# Minibinder variants against an Entotheonella LigA domain protein

The target was the extradiol ring-cleavage dioxygenase LigAB LigA subunit domain-containing protein from Entotheonella.

Target sequence: MKETTPNALTEADILDHVISPHRPGLPPEFARNILDLRFDQTALKRMNDLAEKNRADTLSASERAEMEKYMRVGQFLNLLQAKARVSLHEPSAPL

Starting binder sequence: SEEKERKLRRIRRKLFFVQRALQSARQKEDDDDDDDIEELKEAASDFREIYVEFTEFAKENGDEGGEDVADLRVMMRFLFSNIIELIKAKKA

Computed backbone of the complex, before any changes:
Amino acid sequence: MKETTPNALTEADILDHVISPHRPGLPPEFARNILDLRFDQTALKRMNDLAEKNRADTLSASERAEMEKYMRVGQFLNLLQAKARVSLHEPSAPL
Amino acid sequence: SEEKERKLRRIRRKLFFVQRALQSARQKEDDDDDDDIEELKEAASDFREIYVEFTEFAKENGDEGGEDVADLRVMMRFLFSNIIELIKAKKA
């Protein structure tokens, strides 16, 4: 995509209209809680199993779809946490 | 095209290993940070190789890559940012 053409709207662009890293930003305690979000052990064990099957080229069609779902959730988590970090580096407006 | 879709799927699947490595390193809060940092450095190295493949894919598809290229660029940017930030946090 060229920078001189209209850019496709991304999920990150939309999220800026839901979570502003400037004013008003996320409350610091909320932002820190976002940074603590993690896949639990059950999810991690499944991700490992899918990775092993992918390496061995033994994924079923449904397992390929499942792997894509983990990637989408991981992408969303990465995006949300990046926004939370920006919010923590921007001072909240005083009352 | 079918070739474009195959290359895109390959890049996404390789990124899955990087995403898994990031999330695994985040889980090991009690472990030695040096081991986590080494795992994350391996993930960053894998990411850089995938990034080369991505840039070749983007050149081959130009503006016609459109939404797929834009989506993948965003995915890769935030994935890499999180890897780097976690390494920095564990070194602190």

All structures and binding outcomes here were computed, not measured.

## F16V, G66K and N82M

The binder's Phe16 lay against target Met47, Leu50, Ala51, Met67 and Met71, its Asn82 hydrogen-bonded to target Asn78 and Arg85, and its Gly66 made no steady contact. Together, the replacements seemed to diminish predicted affinity sharply. The variant could not be placed reliably on the target, so the starting sequence remained the working design. Lost nonpolar bulk or lost hydrogen bonds could have been responsible.

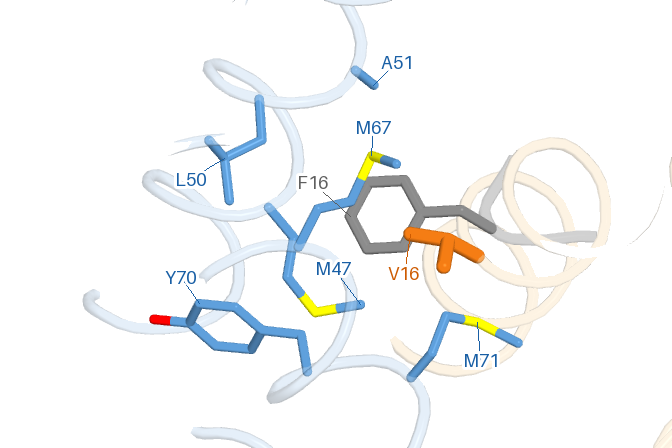
F16V laid onto the earlier design's pose, with the old side chain gray, the new one orange and target residues, including Met47, Met67 and Met71, blue. Only one of the repeated predictions is pictured each time, with dashes for its possible hydrogen bonds; the discussion ignores those that don't recur across predictions.

## R9Y

Arg9, in the binder's first helix, had no lasting contact with the target. The R9Y variant showed greatly improved predicted binding and became the working design. Tyr9 rested against target Arg64 and Met67, while binder Arg13 gained hydrogen bonds to target Asn54 and a salt bridge to target Asp57. Contacts with target Thr10 and Ala12 were lost. The ring probably helped by supplying a packing surface and removing a positive charge near a target arginine.

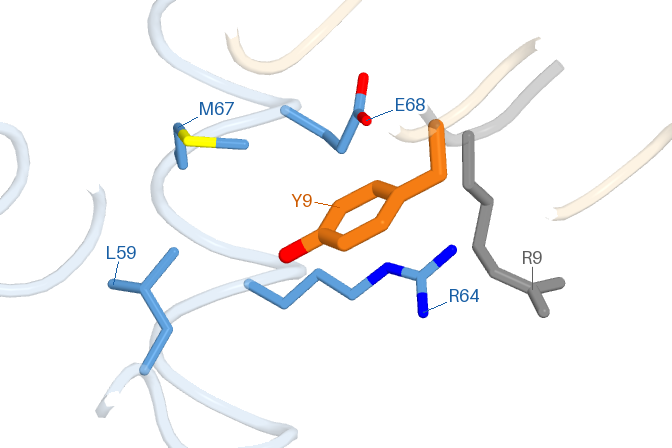
R9Y with target Leu59, Arg64, Met67 and Glu68.

## Q19W

Binder Gln19, in the first helix, touched target Met71 and Gly74 and hydrogen-bonded to target Asn78. With tryptophan there, the binder was predicted to bind far worse, and the replacement was dropped. No dependable pose emerged. The bulky indole may have been unable to fit this site or reproduce the amide's hydrogen bond.

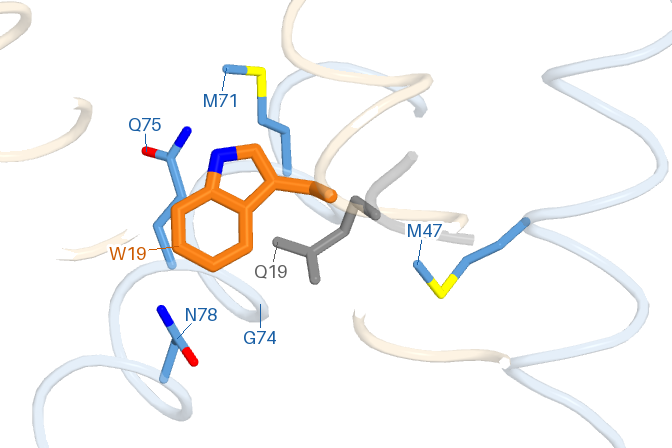
Q19W with target Met71, Gly74 and Asn78.

## Q27F

Binder Gln27, late in the first helix, sat against target Gln41 and Leu44. The computed binding call for Q27F was essentially no change, and the working design kept glutamine. Phe27 retained both contacts and added target Asp40, suggesting that this largely polar patch had room for a ring but little use for one.

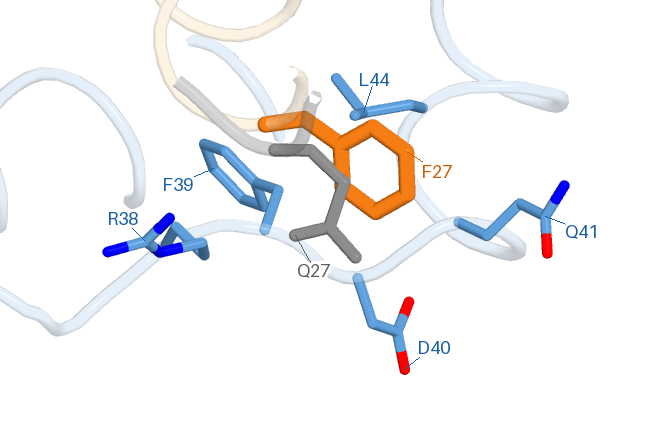
Q27F with target Asp40, Gln41 and Leu44.

## Q19T

Threonine replaced binder Gln19, the neighbor of target Met71, Gly74 and Asn78. For this variant, predicted affinity fell steeply relative to the working design, which was retained. Its position on the target was uncertain. Threonine is polar, but its short, branched side chain may not have reached target Asn78 as an amide could.

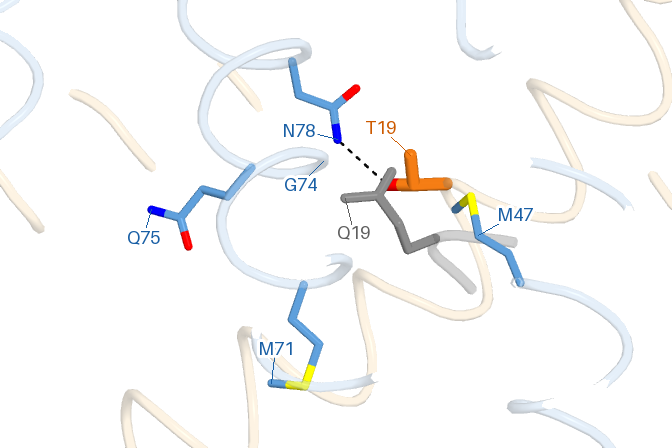
Q19T with target Met71, Gly74, Gln75 and Asn78.

## L79T

Leu79, in the binder's third helix, only grazed target Asn78. L79T seemed to diminish predicted affinity and was not kept. Thr79 brushed target Gln75 and Asn78, so the contacts did not explain the loss. Threonine's lower helix propensity was one possible cause.

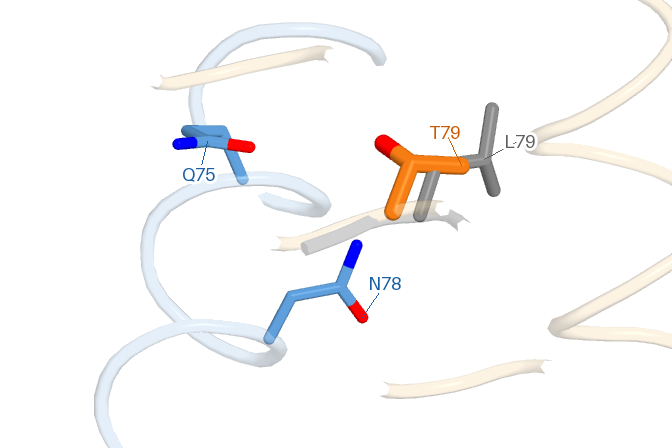
L79T with target Gln75 and Asn78.

## Q23W, D71S and F80V

The binder's Gln23 touched target Phe39 and hydrogen-bonded to target Asn78. In its third helix, Asp71 just reached target Gln75, and Phe80 had no steady target partner. The variant showed reduced binding in the prediction and was set aside. Trp23 kept glutamine's interactions and added target Arg38 and Leu77, Ser71 made only marginal contacts, and Val80 made no steady ones. The contacts offered no clear cause, although shrinking binder Phe80 might have loosened the fold.

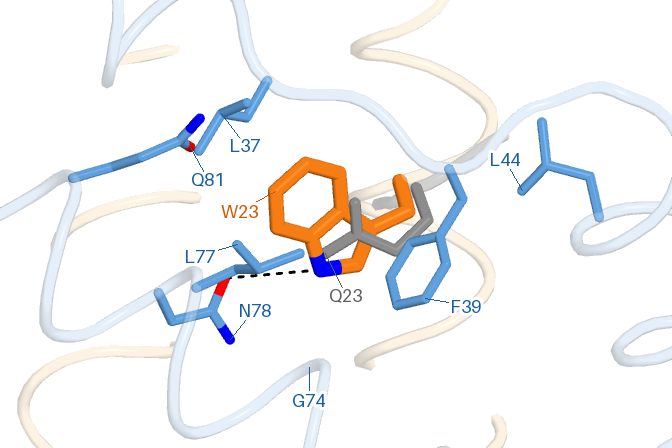
Q23W with target Phe39, Leu77 and Asn78.

## R20K, Q23M and F78E

Binder Arg20 engaged target Met47 and Asn48, and binder Gln23 met target Phe39 and Asn78. Phe78, in the binder's third helix, covered target Asn78, Leu79 and Ala82. This combination was predicted to bind much worse and was discarded.

Lys20 preserved arginine's contacts, but Met23 lacked the hydrogen bond to target Asn78, and binder Gln19 and Asn82 lost theirs too. Glu78 scarcely reached target Leu79 and Ala82. Both the lost bonds and a charge facing nonpolar residues plausibly contributed.

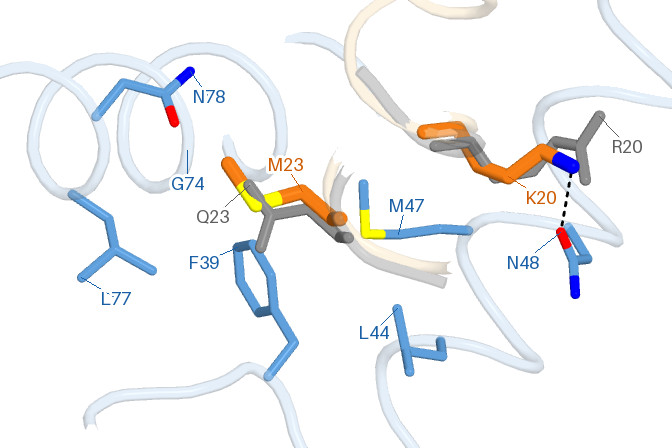
Q23M and R20K with target Phe39, Met47, Asn48 and Asn78.

## F78P, L79I and K88H

In the binder's third helix, Phe78 lay over target Asn78, Leu79 and Ala82. Binder Leu79 skimmed target Asn78, and binder Lys88 had no regular contact. The computed binding call was a large loss, leaving the working design unchanged. No reliable complex was obtained. Proline removed the aromatic ring and may have distorted the helix, though its effect was not isolated.

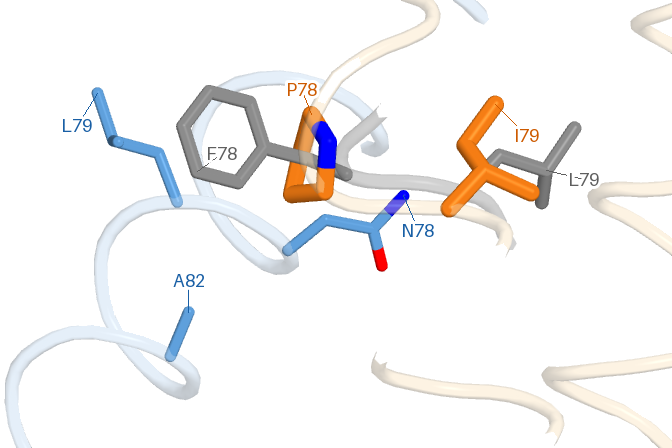
F78P and L79I with target Asn78, Leu79 and Ala82.

## F16T, L22W and F78Y

The binder's Phe16 occupied the target's methionine-rich patch, its Leu22 lightly touched target Asn78, and its Phe78 met target Asn78, Leu79 and Ala82. Expected affinity fell far below that of the working design, and none of the replacements was kept. Without a trustworthy pose, the cause stayed open. Small, polar threonine seemed a poor match for the patch, but either enlarged side chain could also have crowded the interface.

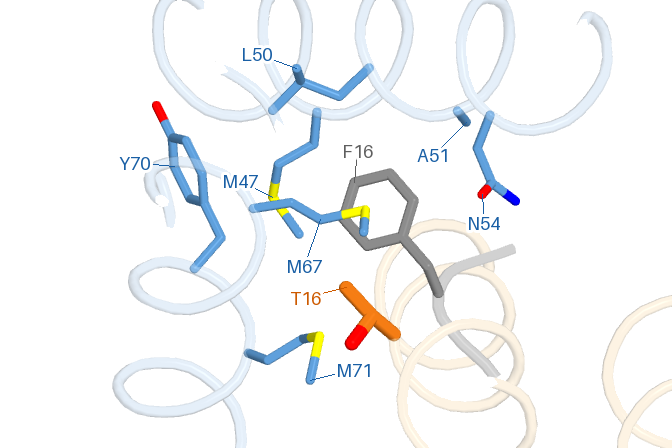
F16T with target Met47, Leu50, Met67 and Met71.

## F16L, R26K and M75Y

Binder Phe16 sat among the target's methionines, and binder Met75 touched target Met71 and Gln75. Binder Arg26 hydrogen-bonded to the backbone of target Leu35 and lay against target Arg38, close to the like charge of target Arg85. The replacements seemed to diminish modelled affinity greatly and were dropped. The binding geometry was unresolved, so no single cause could be assigned, though two replacements could have disturbed packing around target Met71.

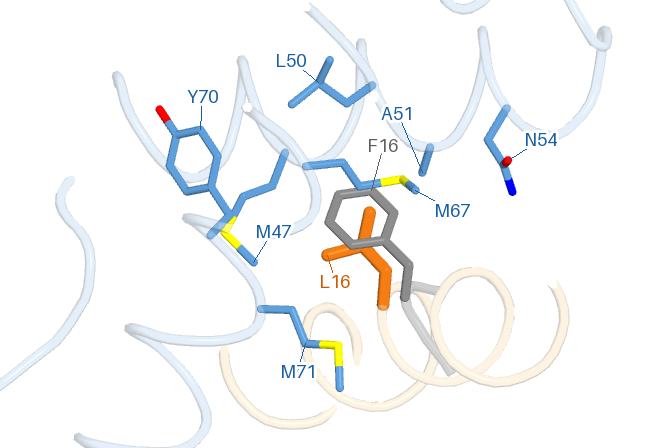
F16L with target Met47, Ala51, Met67 and Met71.

## R13S, F17I and Q27I

Binder Arg13 bonded to target Asn54 and Asp57, binder Phe17 rested on target Ala51, Asn54 and Arg55, and binder Gln27 touched target Gln41 and Leu44. The variant showed roughly unchanged predicted binding and was not adopted.

Ser13 lost the salt bridge but hydrogen-bonded to target Asn54 and Arg64. Ile17 retained only target Arg55, while Ile27 added target Arg38. These positions appeared tolerant, although gains and losses may have cancelled.

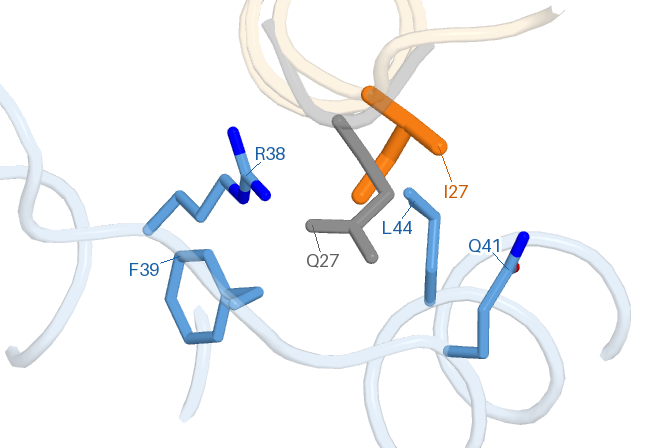
Q27I with target Arg38, Gln41 and Leu44.

## Q23W, Q27N and E29W

The binder's Gln23 contacted target Phe39 and Asn78, its Gln27 met target Gln41 and Leu44, and its loop residue Glu29 grazed target Arg38. This variant was predicted to bind worse, so the working design stood.

Trp23 spread over target Arg38, Phe39 and Leu77 without bonding to target Asn78. Asn27 hydrogen-bonded to the backbone of target Phe39, and Trp29 found no steady partner. Both variants with Q23W had now lost ground, hinting that bulk there was unhelpful, though neither isolated it.

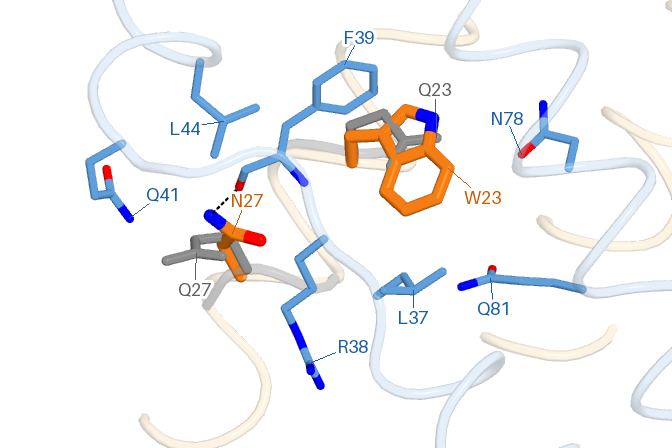
Q23W and Q27N with target Arg38, Phe39, Leu44 and Asn78.

## Y9W, F16M and F78T

Binder Tyr9 lay against target Arg64 and Met67, binder Phe16 filled the methionine-rich patch, and binder Phe78 covered target Asn78, Leu79 and Ala82. The predicted binding call was a heavy loss, and the variant was discarded.

Trp9 touched target Glu68 instead, Met16 retained only target Met47 and Met71, and Thr78 no longer reached target Ala82. Binder Arg13 also lost its salt bridge. Poorer packing at several sites probably added up.

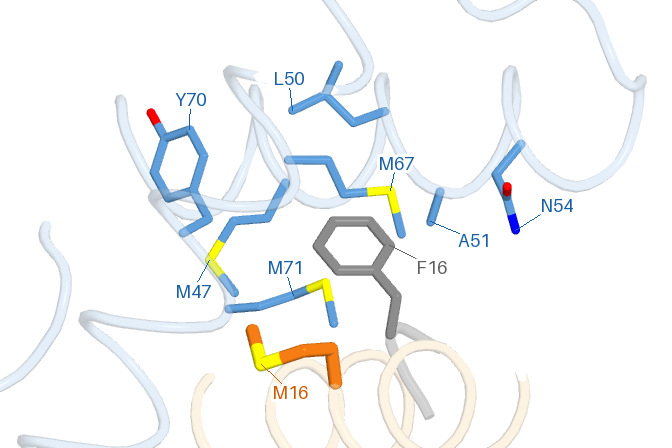
F16M with target Met47, Leu50, Met67 and Met71.

## F16L, F17D and L79Y

Binder Phe16 and Phe17 together covered the methionine-rich patch and adjacent target Asn54 and Arg55, while binder Leu79 brushed target Asn78. Relative to the working design, computed affinity fell sharply, and nothing was carried forward. No convincing pose was found. The result matched every other variant lacking binder Phe16, though aspartate's low helix propensity or tyrosine's bulk could also have mattered.

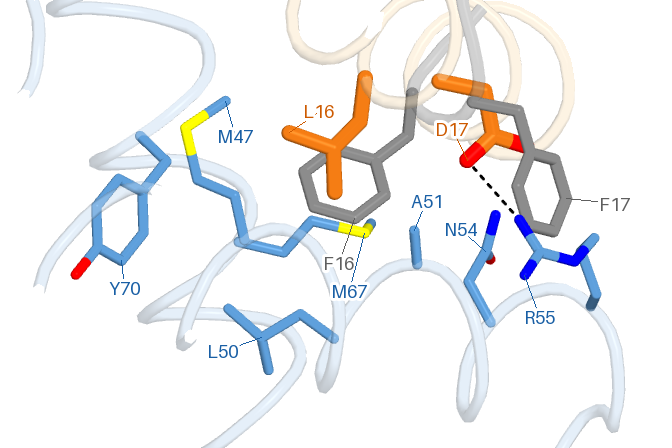
F16L and F17D with target Met47, Ala51, Asn54 and Arg55.

## F17N, Q19N and R26K

Binder Phe17 touched target Ala51, Asn54 and Arg55, and binder Gln19 met target Met71, Gly74 and Asn78. Binder Arg26 contacted target Leu35 and Arg38, near target Arg85. The replacements seemed to enhance predicted affinity, and the variant became the working design.

Asn17 stayed against target Ala51 and hydrogen-bonded to target Asn54. Asn19 preserved the bond to target Asn78, and Lys26 bonded to target Arg38 and Gln81. Elsewhere, binder Arg12, Arg13 and Val74 gained contacts with target Met71, Met67 and Ala12, respectively. Better polar pairing and less repulsion from target Arg85 may have helped, but no replacement could be credited alone.

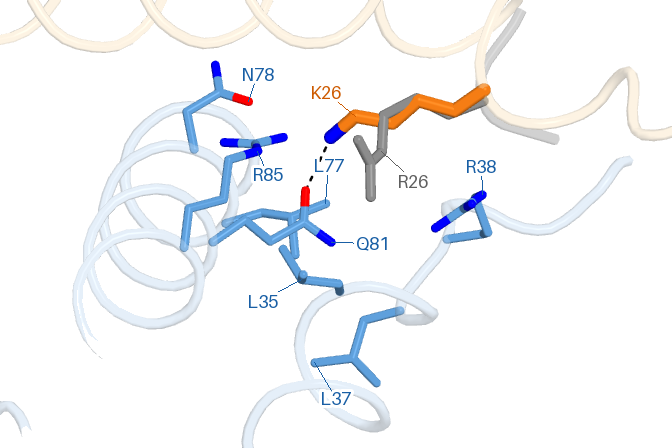
R26K with target Leu35, Arg38, Gln81 and Arg85.

## Final design: R9Y, F17N, Q19N and R26K

The best design overall carried these four replacements. It had a confidently modelled interface and was predicted to bind far better than the start.

Final binder sequence: SEEKERKLYRIRRKLFNVNRALQSAKQKEDDDDDDDIEELKEAASDFREIYVEFTEFAKENGDEGGEDVADLRVMMRFLFSNIIELIKAKKA

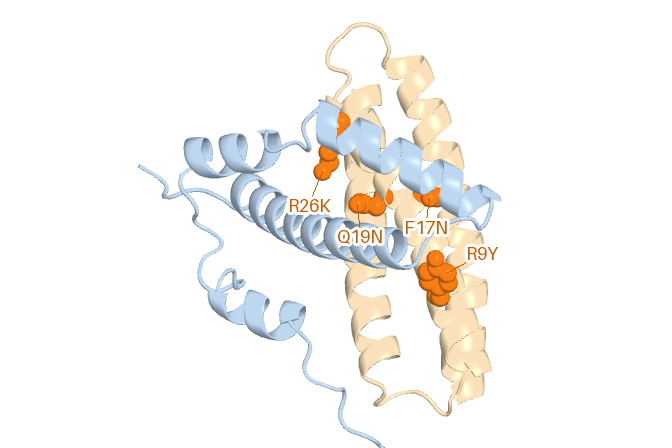
The final complex, with the target pale blue, the binder pale orange and side chains that differ from the start as orange spheres.

## What the predictions favored

The binder's first and third helices carried the interface. The clearest gain came from tyrosine at binder position 9, beside target Arg64. The predictions also favored binder Phe16 among target Met47, Met67 and Met71, and binder Phe78 over target Leu79 and Ala82. Every variant replacing either phenylalanine fared far worse, although all carried other edits.

Around target Asn78, the predictions favored amides at binder positions 19, 23 and 82. The evidence was strongest at 19, where glutamine or asparagine served but tryptophan and threonine did not. Binder Asn17 and Lys26 were favored in combination with Asn19, while position 27 accepted polar or nonpolar side chains.

The predictions argued against giving up either phenylalanine anchor, losing the amide at binder position 19, placing threonine at 79 and, less certainly, adding tryptophan at 23, where extra contact came without better predicted binding.